# Fitting a minibinder to a DUF4143 domain

The binder covers a largely helical surface of a bacterial DUF4143 domain-containing protein, where aliphatic and aromatic side chains lie between charged residues and loops. The binder is a 64-residue minibinder that meets this surface with two helices.

Target sequence: MDTLVGFMLEPWRESKKRKAIATGKFYFFDPGVVNFLAGIRVVDRHSNHFGNYFETLIGHELRAYLSYSRTFDDLTFWRTDTGFEVDYLVGNHTAIEVKSKSHVTKDDLKGLMALGEEGVFKHFIMVSHDEVEKNDSGIHIIHWSTFLKRLWEKGLGE

Starting binder sequence: HLSAKERRERQKEKDLKQIQYFIDATEEVLKEQEESENPDLDFIEFLKLLLRMLRRRKREVEAQ

A model of the two together, with the target as the first chain:
Amino acid sequence: MDTLVGFMLEPWRESKKRKAIATGKFYFFDPGVVNFLAGIRVVDRHSNHFGNYFETLIGHELRAYLSYSRTFDDLTFWRTDTGFEVDYLVGNHTAIEVKSKSHVTKDDLKGLMALGEEGVFKHFIMVSHDEVEKNDSGIHIIHWSTFLKRLWEKGLGE
Amino acid sequence: HLSAKERRERQKEKDLKQIQYFIDATEEVLKEQEESENPDLDFIEFLKLLLRMLRRRKREVEAQ
Repeated sequence: MDTLVGFMLEPWRESKKRKAIATGKFYFFDPGVVNFLAGIRVVDRHSNHFGNYFETLIGHELRAYLSYSRTFDDLTFWRTDTGFEVDYLVGNHTAIEVKSKSHVTKDDLKGLMALGEEGVFKHFIMVSHDEVEKNDSGIHIIHWSTFLKRLWEKGLGE
Repeated sequence: HLSAKERRERQKEKDLKQIQYFIDATEEVLKEQEESENPDLDFIEFLKLLLRMLRRRKREVEAQ
């Protein structure tokens, strides 16, 4: 279900090593988001509230890119019954986790690493506020603004 | 007794008003940040991204 400023993701259906949740995931900006954003001061950019809006906005950008580029890739998510999660899966080739944090830790990478064990995806990306671009455990850690710039300039490389 | 066409046009009008409300409010927050003595540059960039998304959505609805 697509609403004015929301969207639904279907779960990735090819998980074989772990049991994945089969229920869709909904992201949205409700009318109250503007009042929340206006109330944020110095801030709480790392709060769960801001993190949810940050993740949603990245999702909107991915959907716009996929539509504009006329790629046929589905945009899905992965969540296991044991609590591993990856926010955005593009086709069967690129997995993207989004964290509204200034410093990405090893614990933050566990969902992408667990997904890697499925043996399907080629590219693993952690999008955050961390300004240090690096690769850790086969995962490309990149600042959100650099990620979006490269997305629109070069695509996802698949 | 609204036709299917009339229902879509009324919904389109409601959607455009809602999108414009979000755009106007986001522009106000952005202006306050840009005029601040201690602007939060990361938040400013986030607000600009949000405005780009909202303006894109407005164009999509207008084209329906």

Every structure and binding change here is a computational prediction, not an experimental observation. Each swap is made in the binder, on the best design so far.

## V61E

Is there any binding penalty from V61E? None is predicted, and no bonus either. The binder's V61, late in helix 2, only grazes target L4, and glutamate finds no lasting partner. There seems little to lose here, and the starting design stays.

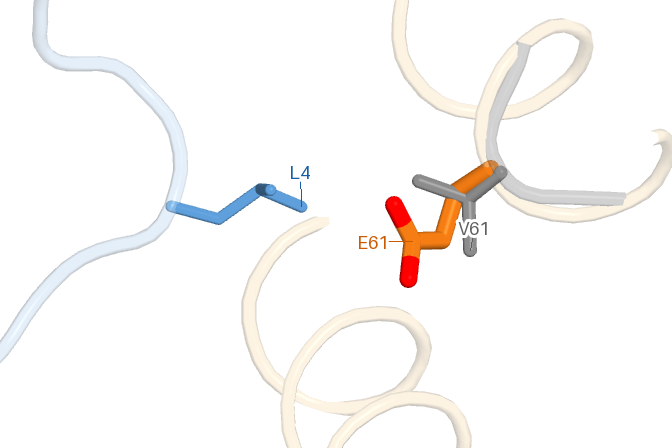
V61E beside target L4, with the old side chain gray, the new one orange and target residues blue. Dashes in these pictures mark polar contacts in a single prediction; the discussion ignores those that don't recur across predictions.

## L49V

How does L49V compare with the best design so far? It is predicted to outperform it by a wide margin. Leucine and valine at this helix 2 position both touch target L57, E61, W144 and L148, while the binder's F22 loses target P31. The contacts do not explain the gain, though a shorter side chain may let the helix settle more comfortably. L49V is carried forward.

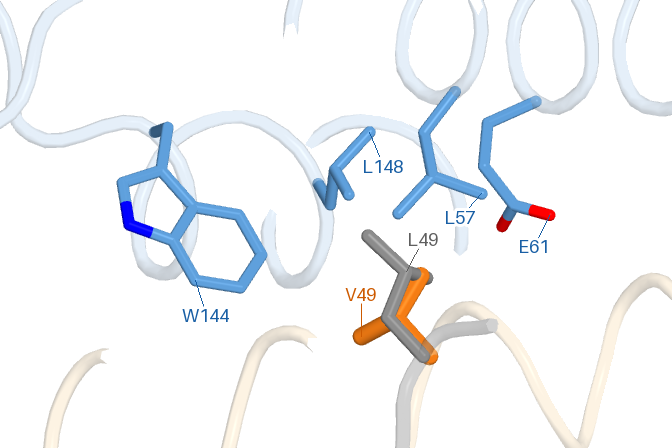
L49V with target L57, E61, W144 and L148.

## E45H

Would E45H be worth keeping for binding? No, predicted binding declines. The binder's E45, in helix 2, rests against target W144. Histidine keeps that contact and adds target S145, but the binder's V49 loses target L148. Removing the charge or disturbing nearby packing may be the cost. E45 stays.

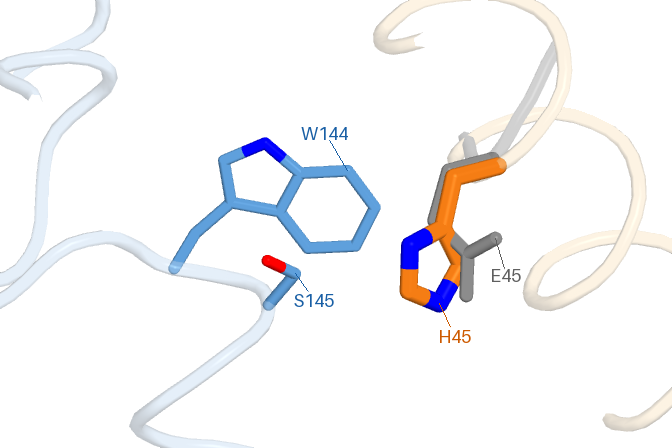
E45H with target W144 and S145.

## F43Y and L50F

Does pairing F43Y with L50F improve, impair or maintain binding? It likely improves it. In helix 2, tyrosine keeps the old contacts with target L37, I40 and F50, adds target V43 and hydrogen bonds to the backbone of target L37. The binder's new F50 reaches beyond target F29 and L57 to V33 and L37, plausibly filling this hydrophobic patch more fully than leucine. Neither swap can be credited alone, and both are carried forward.

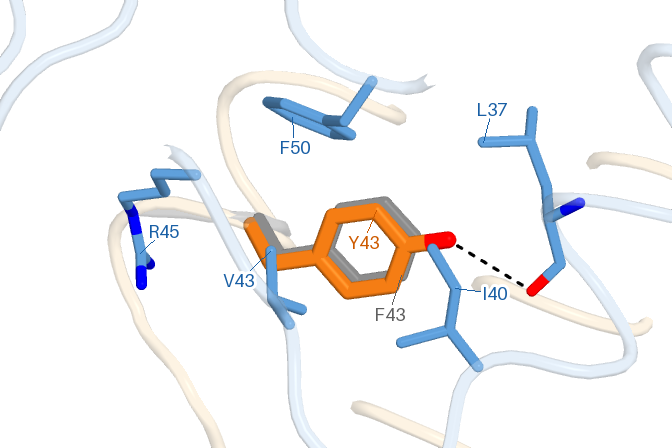
F43Y with target L37, I40, V43, R45 and F50.

## F22M

Does F22M carry a binding penalty? The model shows neither penalty nor bonus. The binder's F22, in helix 1, lies against target V5, P31, V33 and V34, while methionine retains only V34. The ring's broader reach appears dispensable, but the swap is not adopted.

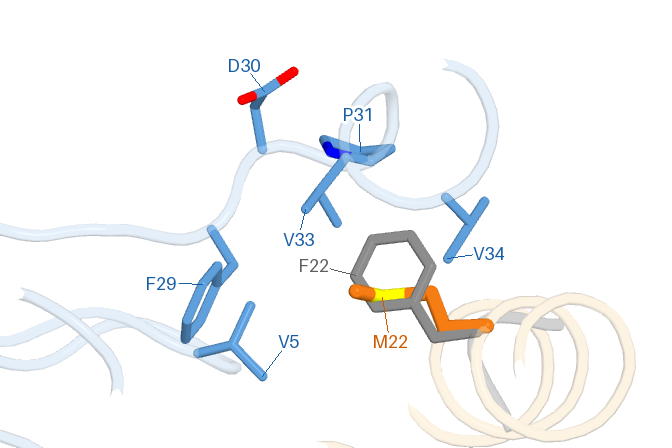
F22M with target V5, F29, D30, P31, V33 and V34.

## I19L, F50Y and E60R

How does a design with I19L, F50Y and E60R measure up? It probably underperforms the best design so far by a long way. Leucine 19 still touches target L4. Tyrosine 50 loses target V33 and brings a hydroxyl into a nonpolar patch. Arginine 60 gives up glutamate's hydrogen bond to target Y68 and only brushes target S67. Either of those last changes could be costly, and the set is dropped.

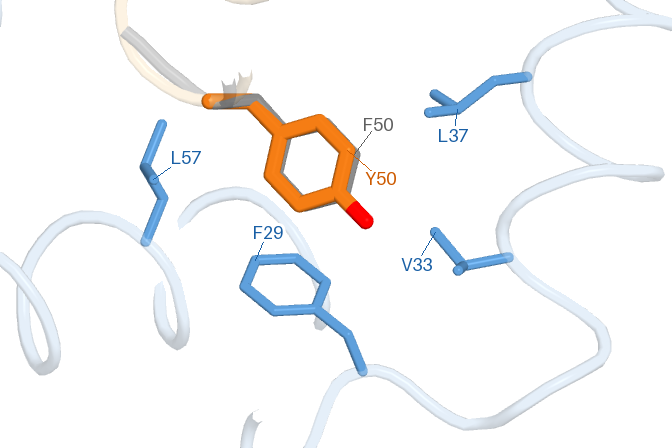
F50Y with target F29, V33, L37 and L57.

## R56Q

If R56Q were adopted, would it be worth keeping? No, predicted binding falls sharply. The binder's R56, in helix 2, forms a salt bridge with target E61 and lies along target A64 and Y68. Shorter, neutral glutamine holds none of these. The binder also shifts, and its Y21 and A25 leave target V34. This suggests that the arginine helps position the whole binder, and it stays.

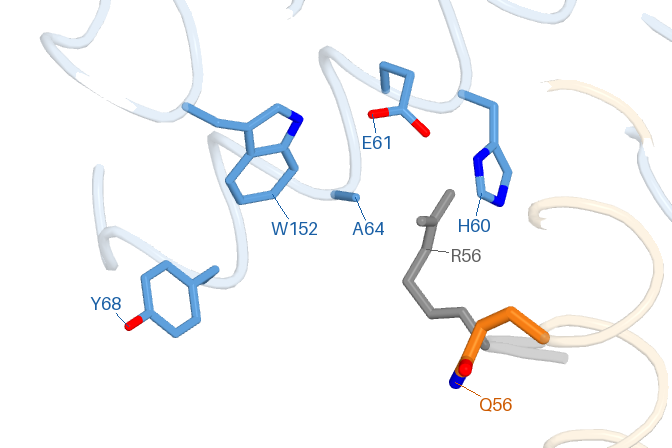
R56Q with target H60, E61, A64, Y68 and W152.

## D15Q, V29L and D42T

Do D15Q, V29L and D42T together improve, impair or maintain binding? They likely impair it severely. In helix 1, position 15 moves from target L4 to T3, and position 29 keeps target L37 and A38. The binder's D42, early in helix 2, has a salt bridge to target R45 and hydrogen bonds to target H129, H143 and W144. Threonine merely touches R45. Losing that network is the likeliest cause, though it is not isolated. None is kept.

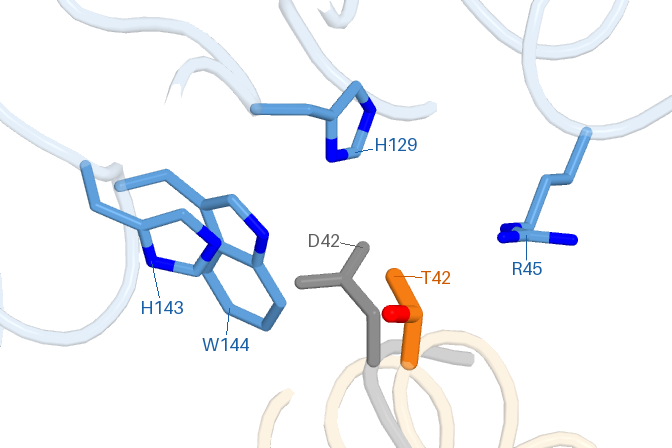
D42T with target R45, H129, H143 and W144.

## D40W and D42Q

Is there a binding penalty from D40W with D42Q? Yes, a large one is predicted. Tryptophan in the binder's loop spreads across target I40, R41, V42 and R45, while glutamine trades the D42 network for a hydrogen bond to target E131. Both aspartates' salt bridges to target R45 disappear, and the added bulk apparently cannot compensate. The aspartates stay.

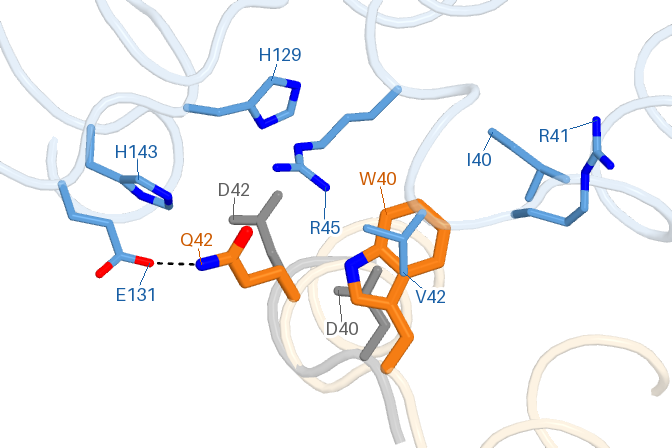
D42Q and D40W with target I40, R41, V42, R45, H129, E131 and H143.

## D42N and R56N

How do D42N and R56N fare against the best design so far? The pair probably underperforms it. Asparagine 42 preserves the hydrogen bonds to target H129, H143 and W144 but cannot form the salt bridge with target R45. Asparagine 56 loses target E61, A64 and Y68. The lost charge pairs may explain the decline, though not why it is milder than with R56Q alone. Both swaps are dropped.

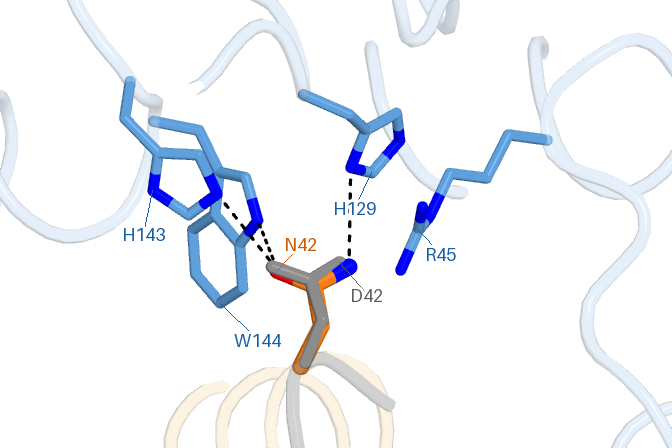
D42N with target R45, H129, H143 and W144.

## L41R

Would L41R be worth adopting? Not especially, as predicted binding barely changes. Neither leucine nor arginine at this helix 2 position stays in contact with the target, which probably explains the tolerance. L41 remains.

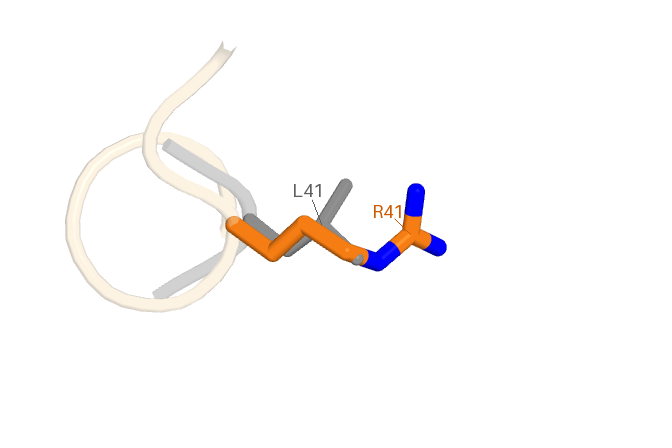
L41R, with no target residue close enough to be drawn.

## I19T and F50Y

Does combining I19T with F50Y improve, impair or maintain binding? It likely impairs it greatly. Small, polar threonine lets go of target L4. Tyrosine 50 keeps target L57 but loses F29, V33 and L37, and the binder's Y43 also parts from target L37. A poorly accommodated hydroxyl would fit both F50Y designs, although neither tests it alone. The pair is discarded.

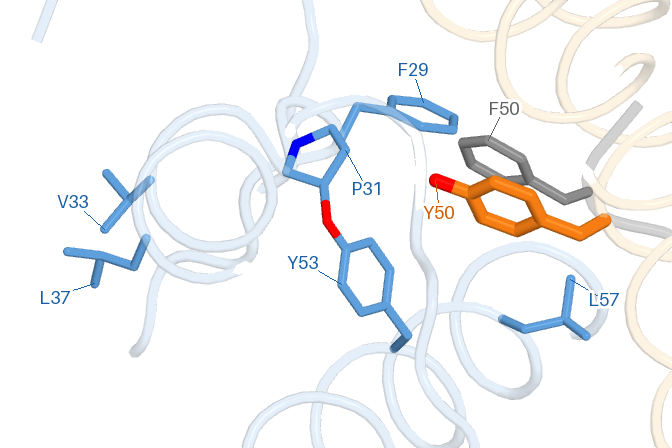
F50Y with target F29, P31, V33, L37, Y53 and L57.

## Q18T, D40N and F50L

Is any binding penalty attached to Q18T, D40N and F50L? Yes, the model predicts a heavy one. Threonine 18 still meets target L4, but asparagine 40 loses the salt bridge to target R45, and leucine 50 falls short of target V33 and L37. A new salt bridge between the binder's E32 and target R41 does not appear to offset these losses. Nothing is carried forward.

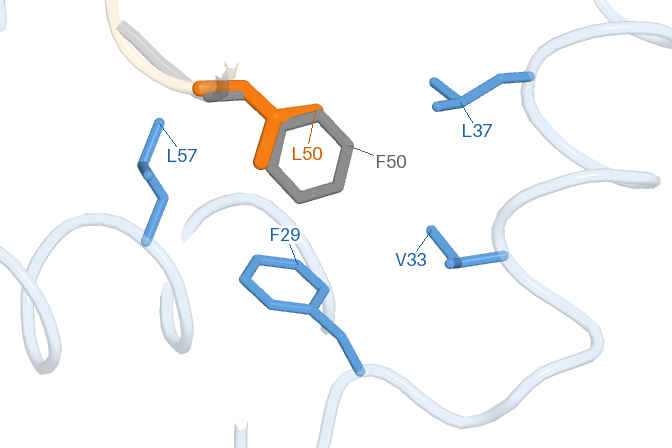
F50L with target F29, V33, L37 and L57.

## V49A and M53L

How does V49A with M53L compare with the best design so far? It probably does far worse. In helix 2, alanine keeps target L57 and W144 but loses E61, and leucine keeps target L57 and H60 but loses F29. The binder's R52 also loses its salt bridge to target E61. Alanine may be too small to support this region, though M53L could share the blame. Neither is kept.

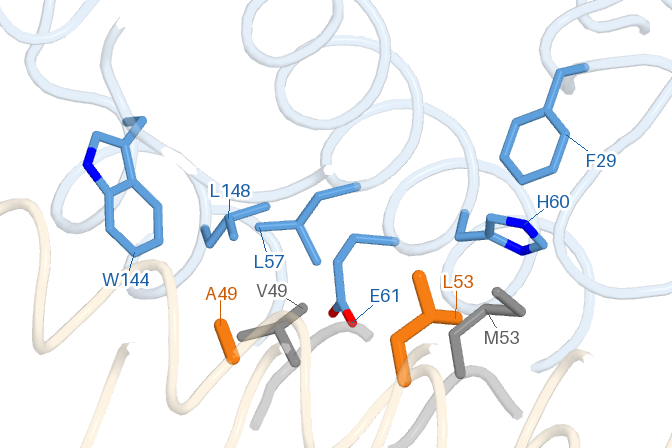
M53L and V49A with target F29, L57, H60, E61, W144 and L148.

## Y43F

Would reverting with Y43F be worthwhile for binding? Not especially, since the prediction hardly moves. Phenylalanine gives up target V43 and the backbone hydrogen bond, but still nestles against target L37, I40 and F50. The ring seems to matter more than the hydroxyl, which points to L50F as the source of the earlier paired gain. Y43 stays in the best design so far.

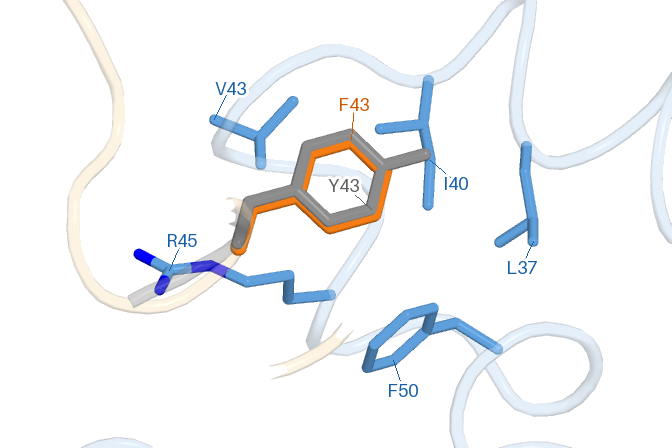
Y43F with target L37, I40, V43, R45 and F50.

## F22M, Y43F and M53V

Do F22M, Y43F and M53V together improve, impair or maintain binding? They likely improve it. Methionine 22 now touches target V5, P31 and V34, and phenylalanine 43 keeps the ring's main contacts. Valine 53 retains target H60 while releasing F29 and L57. Elsewhere, the binder's Q18, V49 and L54 gain target P31, L148 and V5, respectively.

The first two swaps were neutral separately, so the compact valine may allow a closer fit, but it is never tested alone. All three are carried forward.

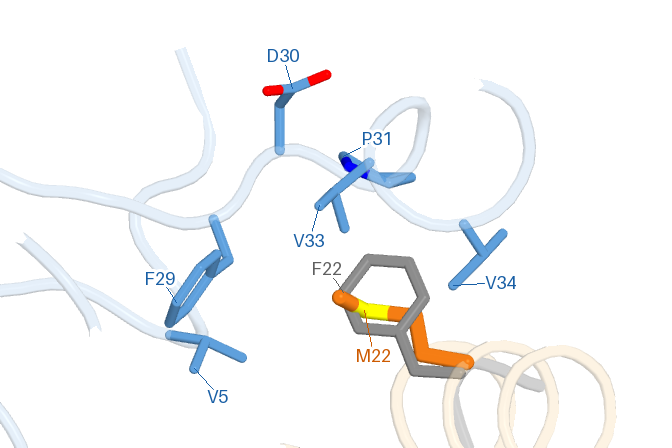
F22M with target V5, F29, D30, P31, V33 and V34.

## Q18V, V29F and E45Y

Is there a binding penalty from Q18V, V29F and E45Y? Yes, one is predicted. Position 18 keeps target L4 and P31, and position 29 keeps target L37 and A38. Tyrosine 45 extends from target W144 to S145 and K149, while the binder's V49 loses W144. As with E45H, a ring here may disturb neighboring packing, though the other swaps could contribute. The set is dropped.

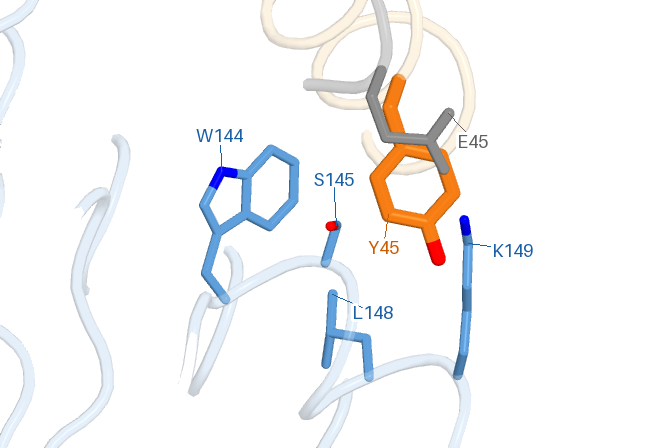
E45Y with target W144, S145, L148 and K149.

## What this target wants from a binder

The best design overall carries F22M, L49V, L50F and M53V, with position 43 back at phenylalanine. It is predicted to bind far better than the start, with a confidently modelled interface.

Final binder sequence: HLSAKERRERQKEKDLKQIQYMIDATEEVLKEQEESENPDLDFIEFLKVFLRVLRRRKREVEAQ

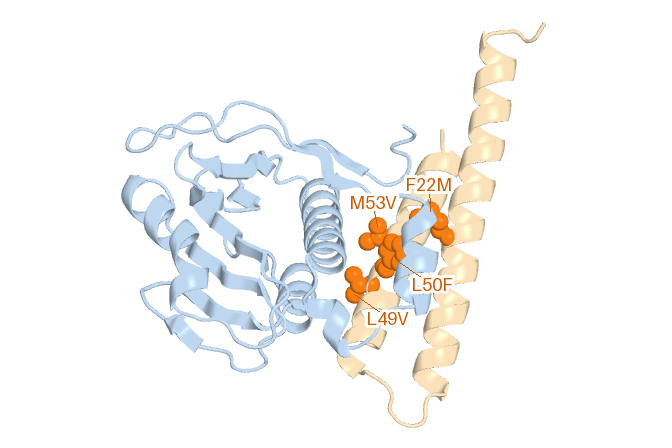
The final complex, with the target pale blue, the binder pale orange and side chains that differ from the start as orange spheres.

The predictions favor a hydrophobic center on helix 2. The binder's aromatic positions 43, 46 and 50 cover the target patch around L37, F50 and L57. Position 43 accepts phenylalanine or tyrosine, position 50 does best with phenylalanine, and F46 is never varied. Compact valine is favored at binder position 49 and, less certainly, at 53. Helix 1 adds nonpolar contacts with target L4, P31 and V34, with phenylalanine or methionine serving at position 22.

Around that center, the predictions favor complementary charges: binder D40 and D42 facing target R45, and binder R52 and R56 facing target E61. The evidence is most direct for R56. They argue against neutralizing D40, D42 or R56 and against a ring at binder position 45. Tyrosine at 50 and alanine at 49 also look best avoided, although both appear only alongside other swaps.